# Side-chain substitutions in a nanobody against PurS

The target is PurS, a subunit of phosphoribosylformylglycinamidine synthase from Actinomycetota: MPTILVEVMPKAELLDPQGKAVSGALTRLGKSEFTDVRIGKRFELTVDGPITDAIRADVQHIADEILSNSVIEDVVAITYPEAE

The starting binder is a nanobody: EVQLVESGGGLVQPGGSLRLSCAASGRNADFYIMAWYRQAPGKGRELVAGITYNGRTLYADSVKGRFTISRDNAKNTLYLQMNSLRPEDTAVYYCVADFEYRLNSGTLRISPRAYWGQGTLVTVSS

Here is the predicted structure of the unmutated complex.
């Protein structure tokens, strides 16, 4: 069953509290050369059957409307499995 | 079958303007990324501008402030408004569309499965 990957990140201009928490932990451990940490989501969408053009059209709506909140997040990747 | 048809190319003087159009066949080809690439004689293809399904835009540094990418949903048409044209902008301009999308640190990656148009020639010359 083919799997479609969708990756979502917080908008670069917005606060990422989880990333800030990790960045702070790195600083407390003396790893201050890491100046920023950003955290996102990876979705694995499993399809029952072949990936059709209709499924491809659905995925772009799903990515923008369900998998991400377009006010605070951006879709940064959509990856389809190889044909065959 | 998906087909992309570019139009709007031509000869224009330096400082002039052109508007390129790209019509997607089938009217309902809702690609996640659409973009303009160009190829000058003897050079490789280079990104000019891209726009995602939800309207996020990306521009090559060489065209920032001069070119504007947009899409007309009612017409399923991609546009490139080119202002303040320079001789360096002379190239064949290609429309590209892809269901796949990857943007790494501002660098757009077009997949091998992308659809490409035939190109429209833009010549900027006195």
């Amino acid at each position: 069953m083919p799997t479609i990957l969708v990756e979502v990140m917080p908008k670069a201009e917005l606060l990422d509290p989880q990333g800030k928490a990790v960045s702070g932990a790195l600083t407390r451990l003396g790893k201050s050369e890491f100046t920023d940490v950003r955290i996102g989501k990876r979705f694995e969408l499993t399809v029952d059957g072949p990936i059709t053009d209709a499924i491809r059209a659905d995925v772009q709506h799903i990515a923008d409307e369900i998998l991400s909140n377009s006010v605070i997040e951006d879709v940064v990747a959509i990856t389809y499995p190889e044909a065959e | 079958e998906v087909q992309l048809v570019e139009s709007g190319g031509g000869l224009v003087q330096p400082g002039g303007s052109l508007r390129l159009s790209c019509a997607a066949s089938g009217r309902n080809a809702d690609f996640y990324i659409m973009a303009w690439y160009r190829q000058a004689p003897g050079k490789g293809r280079e990104l000019v501008a891209g726009i995602t399904y939800n309207g996020r835009t990306l521009y090559a540094d060489s065209v920032k402030g001069r070119f504007t990418i947009s899409r007309d949903n009612a017409k399923n048409t991609l546009y490139l408004q080119m202002n303040s044209l320079r001789p360096e902008d002379t190239a064949v301009y290609y429309c590209v569309a892809d269901f796949e999308y990857r943007l790494n640190s501002g660098t757009l990656r077009i997949s091998p499965r992308a659809y490409w148009g035939q190109g429209t020639l833009v010549t900027v010359s006195s």

The site on PurS combines helical residues (Asp53, Arg56, Gln60 and Asp64), strand residues (Glu7 and Asp74 through Thr79) and the loop beginning at Tyr80. The nanobody faces it with its binding loops, CDR1, CDR2 and CDR3. Numbering runs sequentially along each chain, without an antibody scheme.

All structures and binding outcomes here are computed rather than measured. Each variant is built from, and compared with, the best design so far, called the incumbent.

## Arg102→Ile

In the binder's CDR3, Arg102 forms a salt bridge with target Glu7 and a hydrogen bond with Thr79. Can a hydrophobic isoleucine take its place?

The substitution is expected to reduce affinity, and the variant has no reliable modelled pose. Isoleucine's side chain can make neither polar interaction, which probably accounts for the loss.

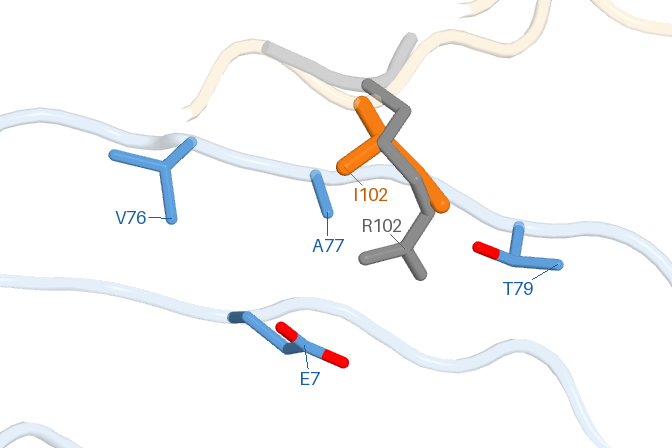
Arg102→Ile, with the old side chain in gray, the new one in orange, and target Glu7, Val76, Ala77 and Thr79 in blue. In every panel, a dashed line is a polar contact in that particular model; the description keeps to bonds found in a majority of the models.

## Phe99→Tyr

Phe99, also in CDR3, rests against target Arg56 and Tyr80. What happens when tyrosine adds a hydroxyl to the ring?

The change is predicted to be harmless but brings no gain, so phenylalanine stays. The new ring's placement is uncertain, though keeping an aromatic surface may be enough here.

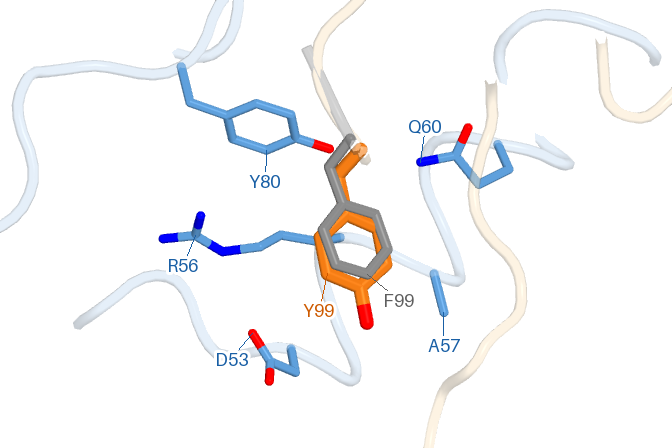
Phe99→Tyr beside target Asp53, Arg56, Ala57, Gln60 and Tyr80.

## Arg113→Gly

Arg113 of CDR3 pairs its positive charge with target Glu82. Does removing the side chain matter?

The variant ties with the incumbent in silico and is set aside. Gly113 has no lasting contact with PurS, while binder Glu100 gains packing against target Thr79, and binder Tyr101 against Ile78. The salt bridge appears dispensable, perhaps because water competes well for such charges.

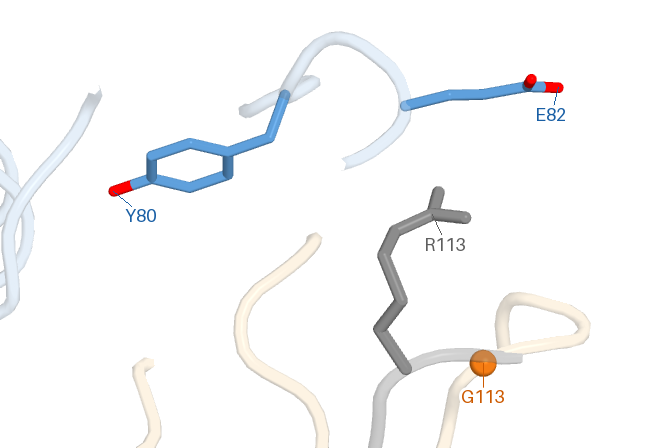
Arg113→Gly with target Tyr80 and Glu82.

## Glu100→Asp + Tyr101→Phe

In CDR3, Glu100 lies against target Tyr80 and hydrogen-bonds to its backbone. Its neighbor Tyr101 touches target Val76 and pairs backbone to backbone with Ile78. What comes of shortening the acid and removing the ring's hydroxyl?

The pair outperforms the starting design in silico, and this variant becomes the incumbent. Asp100 keeps the Tyr80 contacts. Phe101 keeps the backbone bond and now packs along target Val75, Val76, Ala77 and Ile78.

Elsewhere, binder Arg102 trades its Thr79 bond for packing on Ala77, binder Asn54 stops packing on Asp64, and binder Arg56 loses its bond to the Val75 backbone. Binder Arg113 also comes near the like charge of target Arg56. A nonpolar ring plausibly suits the hydrophobic strand, but this variant cannot apportion credit between the substitutions.

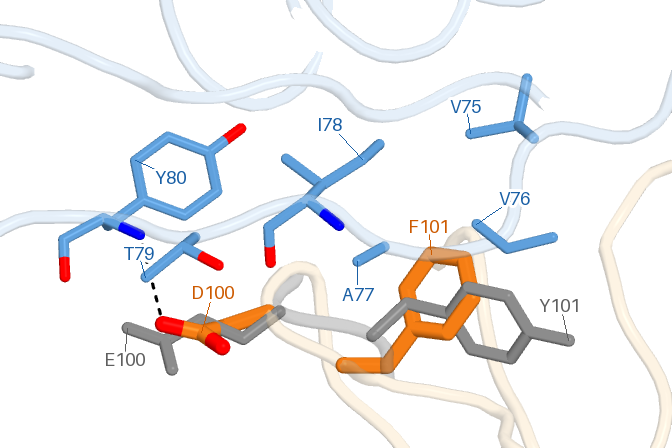
Glu100→Asp + Tyr101→Phe along target residues Val75 through Tyr80.

## Tyr53→His

In the incumbent, Tyr53 of CDR2 only grazes target His61 and Asp64. How does a smaller, more polar ring fare?

Predicted affinity is about the same, so tyrosine is retained. His53 brushes target Gln60 and Asp64, binder Asn54 regains its packing on Asp64, and binder Arg113 is no longer close to target Arg56. Neither ring seems to contribute much.

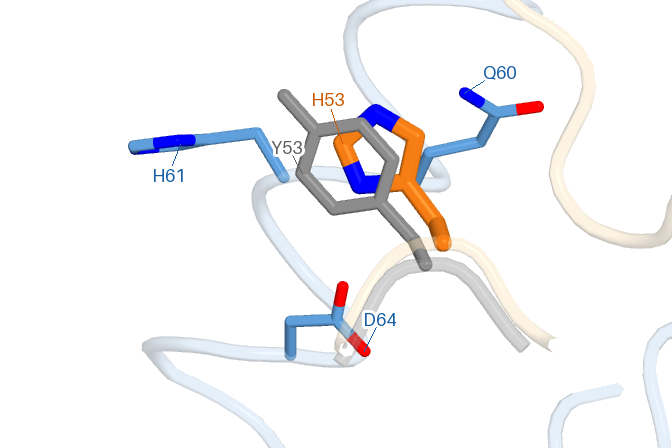
Tyr53→His near target Gln60, His61 and Asp64.

## Phe31→Tyr

Phe31 in CDR1 makes only glancing contact with target Gln60. Is there room for a hydroxyl?

Adding one is predicted to be harmful, and no dependable pose emerges. So slight a contact does not explain the result, although the phenylalanine might help shape its own loop.

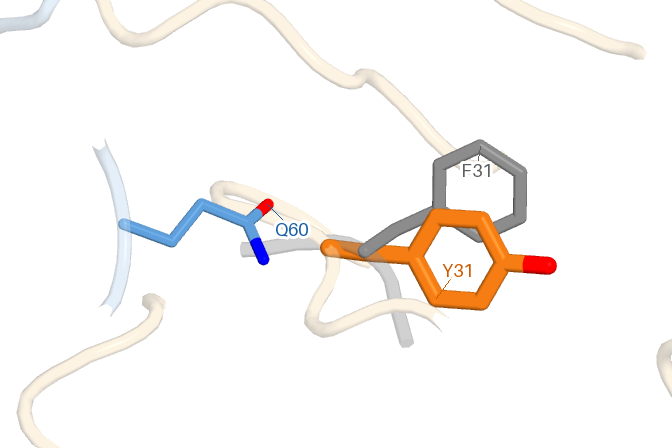
Phe31→Tyr near target Gln60, with the variant laid onto the incumbent's pose.

## Tyr32→Phe

Tyr32 of CDR1 nestles among target Gln60, Asp64, Val75 and Ile78, with a hydrogen bond to Asp64 and a backbone hydrogen bond to Gln60. Will the ring serve without its hydroxyl?

This variant underperforms in silico and cannot be placed on the target with confidence. The likely cost is the bond to Asp64. Tyrosine can offer a ring to the hydrophobic strand and a donor to the helical carboxylate, whereas phenylalanine offers only the ring.

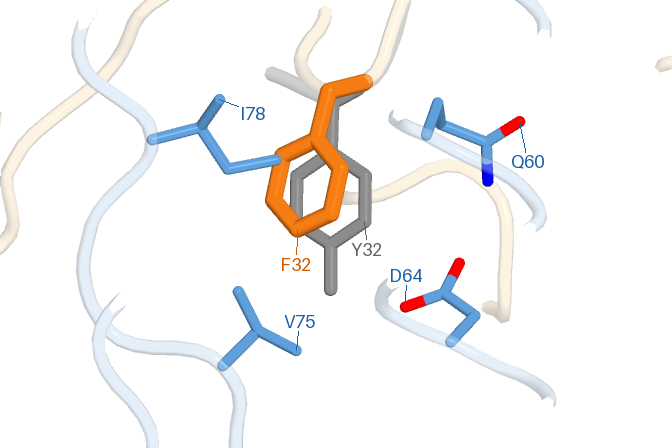
Tyr32→Phe among target Gln60, Asp64, Val75 and Ile78.

## Phe101→Val

Binder Phe101 covers the target strand from Val75 to Ile78 and shares a backbone bond with Ile78. Could valine, a small hydrophobic residue common in strands, do the same job?

Valine is expected to reduce affinity. Its pose is unresolved, but it is probably too short to cover the surface that the ring spans.

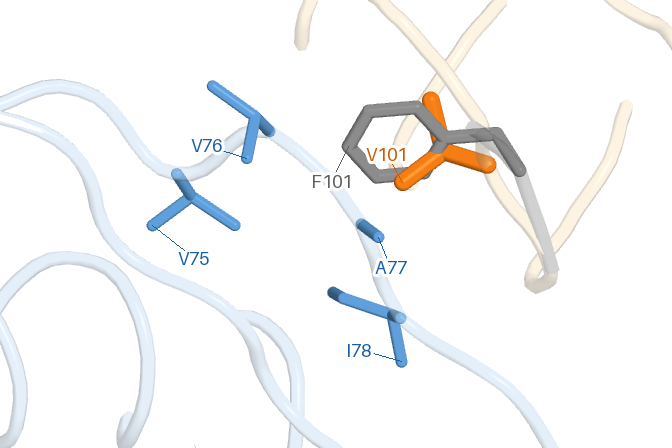
Phe101→Val against target Val75, Val76, Ala77 and Ile78.

## Phe101→Tyr + Arg113→Asp

Binder Phe101 lies along that same strand, while Arg113 bridges to target Glu82 and sits near the positive target Arg56. What if the ring regains its hydroxyl and the charge at 113 is reversed?

Together the substitutions are predicted to be harmful, with no trustworthy pose to inspect. The hydroxyl may suit the strand poorly, or aspartate may repel Glu82. The two effects cannot be separated here.

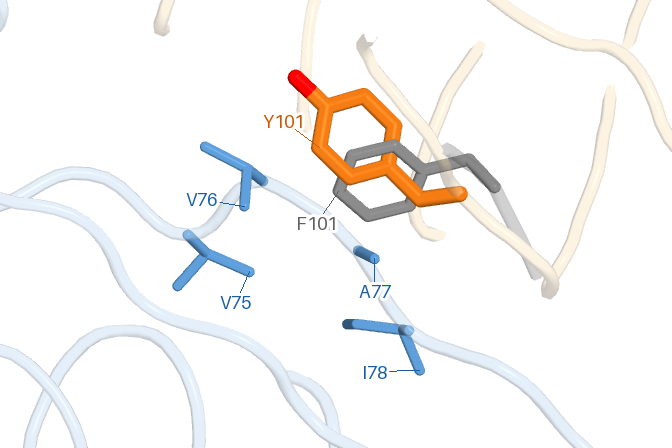
Phe101→Tyr from this pair, with target Val75 through Ile78.

## Phe31→Thr + Arg113→Leu

On the binder, Phe31 skims target Gln60, and Arg113 lies near target Arg56 while pairing with Glu82. How do a small polar residue and a hydrophobic one do in their respective places?

The combination underperforms in silico, and its contacts cannot be assigned reliably. Since glycine is tolerated at 113, suspicion falls on the loss of the Phe31 ring, though leucine could carry a cost of its own.

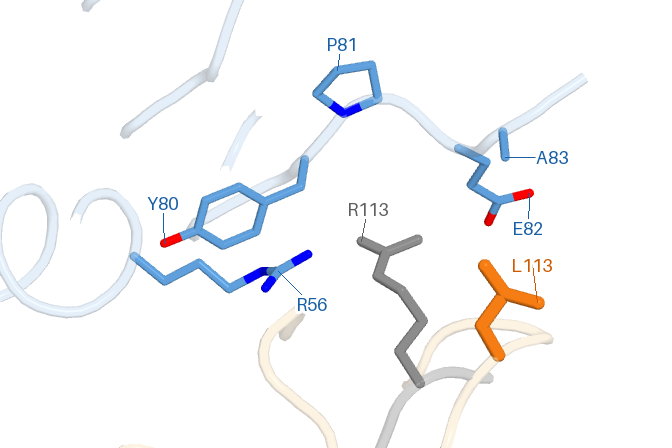
Arg113→Leu from this pair, with target Arg56 and Tyr80 through Ala83.

## Asp30→Asn + Arg113→Tyr

Asp30 in CDR1 makes a backbone hydrogen bond to target Gln60, and binder Arg113 still pairs with target Glu82. What follows from neutralizing both?

The pair is predicted to be harmless, and the incumbent stands. Asn30 keeps the backbone bond, while Tyr113 finds no steady partner. Binder Arg27 gains a salt bridge with target Asp53, and binder Asn54 packs against and hydrogen-bonds to Asp64. Either the removed charges matter little or these contacts compensate.

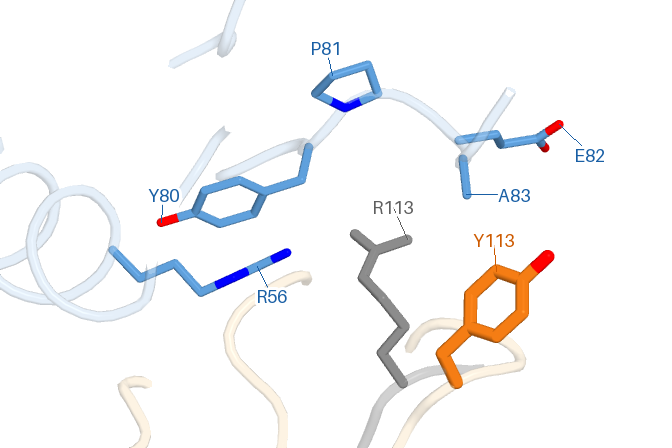
Arg113→Tyr from this pair, with target Arg56 and Tyr80 through Ala83.

## Tyr32→Ile

Binder Tyr32 hydrogen-bonds to target Gln60 and Asp64 and also touches Val75 and Ile78. Would an aliphatic side chain suit those neighbors?

Isoleucine is expected to reduce affinity, and it yields no convincing pose. Like phenylalanine, it lacks a hydroxyl for Asp64, which suggests that hydrophobic bulk alone is insufficient here.

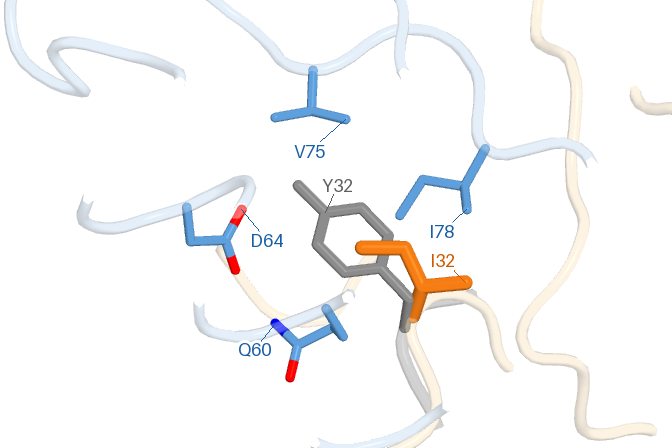
Tyr32→Ile among target Gln60, Asp64, Val75 and Ile78.

## Leu103→Ile

Leu103 in CDR3 meets target Val76 through a hydrogen bond between their backbones. Does moving the side chain's branch point make a difference?

The substitution is predicted to be helpful and is carried forward. Ile103 makes the same bond, and binder Asn54 picks up packing on target Asp64. The contacts at 103 do not explain the gain. Isoleucine branches next to the backbone and favors extended conformations, so it may steady CDR3 for pairing with the target strand.

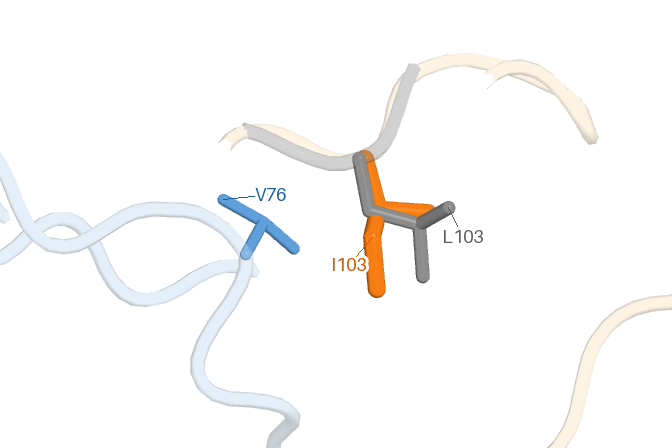
Leu103→Ile beside target Val76.

## Phe101→Tyr alongside Ile103

In the new incumbent, Phe101 contacts target Val76, Ala77 and Ile78 and retains its backbone bond to Ile78. How does tyrosine compare as the only change?

It underperforms in silico. Yet Tyr101 keeps the backbone bond, packs from Val75 to Ile78 and adds a hydrogen bond to the Val75 backbone, so the contacts alone do not account for the loss. Stripping water from the hydroxyl may cost more than the new bond repays.

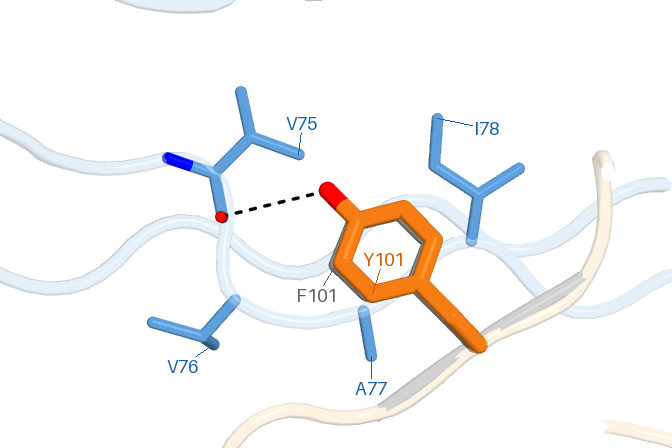
Phe101→Tyr in the Ile103 design, with target Val75 through Ile78.

## Arg27→His

Arg27 of CDR1 scarcely reaches target Asp53. What does a shorter, mostly uncharged histidine do?

Expected affinity is essentially unchanged, and arginine stays. His27 is just as loosely engaged with Asp53, which suggests a peripheral position. Binder Arg113 regains its salt bridge with target Glu82 without evident benefit.

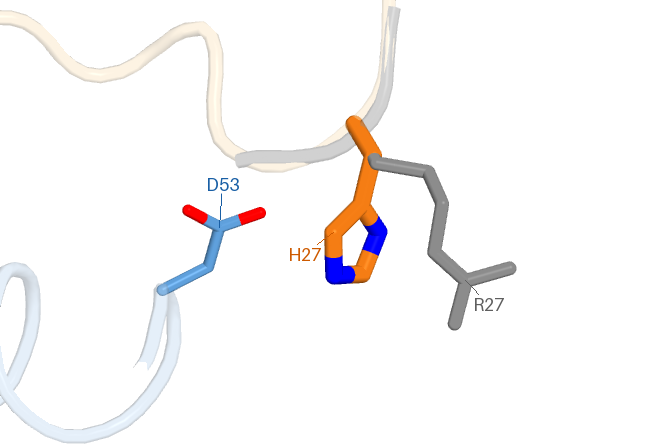
Arg27→His near target Asp53.

## Asn54→Gly

In the incumbent's CDR2, Asn54 presses against target Asp64 and hydrogen-bonds to it. What is the effect of deleting this side chain?

Glycine is expected to enhance affinity, and this variant takes over as the incumbent. Gly54 has no persistent target contact, and binder Phe99 loses its packing on Tyr80, so the contacts offer no explanation. Glycine adopts backbone angles that strain most residues and may let the loop relax.

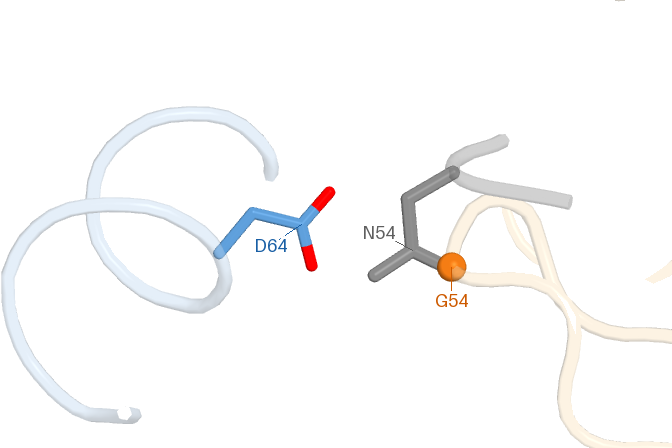
Asn54→Gly beside target Asp64.

## Phe101→Tyr alongside Gly54 and Ile103

With Gly54 in place, binder Phe101 spans target Val75 through Ile78, its backbone bond intact. Does tyrosine behave differently in this setting?

It underperforms by a wide margin in silico, and no credible pose is found. Phenylalanine stays. The result again fits the idea that a hydroxyl is costly against this hydrophobic strand.

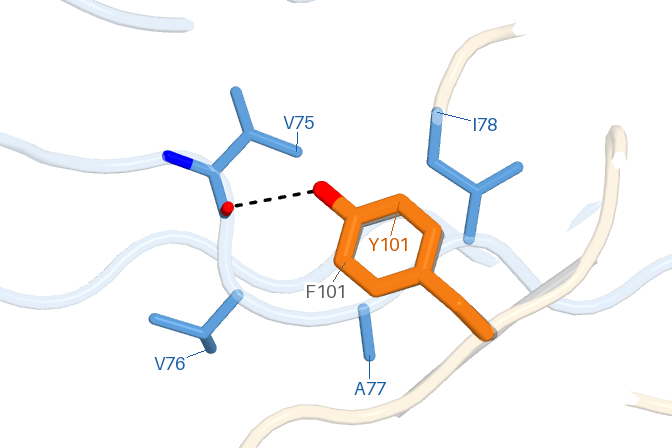
Phe101→Tyr in the Gly54 design, with target Val75 through Ile78.

## Asn54→Gly + Glu100→Asp + Tyr101→Phe + Leu103→Ile

The best design of the series carries these four substitutions: EVQLVESGGGLVQPGGSLRLSCAASGRNADFYIMAWYRQAPGKGRELVAGITYGGRTLYADSVKGRFTISRDNAKNTLYLQMNSLRPEDTAVYYCVADFDFRINSGTLRISPRAYWGQGTLVTVSS

It far outperforms the starting design in silico, and its interface is predicted with moderate confidence.

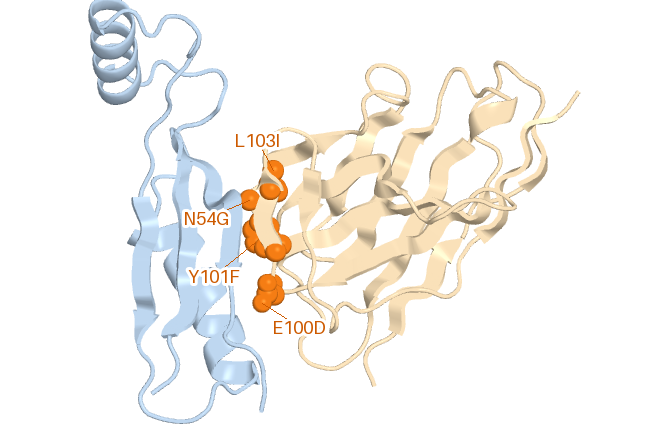
The whole complex, with PurS in pale blue, the nanobody in pale orange and the side chains that differ from the start as orange spheres.

## What PurS wants from a binder

The predictions favor a CDR3 that runs along the target strand, with binder positions 101 and 103 pairing backbone to backbone with Ile78 and Val76. Position 101 does best with a large nonpolar ring, and 103 prefers isoleucine to leucine. Between them, Arg102 supplies a positive charge for target Glu7. Binder Asp100 holds target Tyr80, though its advantage over glutamate is never tested alone.

In CDR1, the predictions favor tyrosine at 32, packing between helix and strand while bonding to target Asp64, and phenylalanine at 31, for less clear reasons. In CDR2, they prefer glycine to asparagine at 54. The modelled interface also has binder Asn28 against target Asp53 and binder Arg56 paired with Asp74, both untested by substitution.

Binder positions 27, 30, 53, 99 and 113 each tolerate at least one replacement without predicted gain. The changes to avoid are a hydroxyl at 31 or 101, a small side chain at 101, and a purely hydrophobic residue at 32 or 102.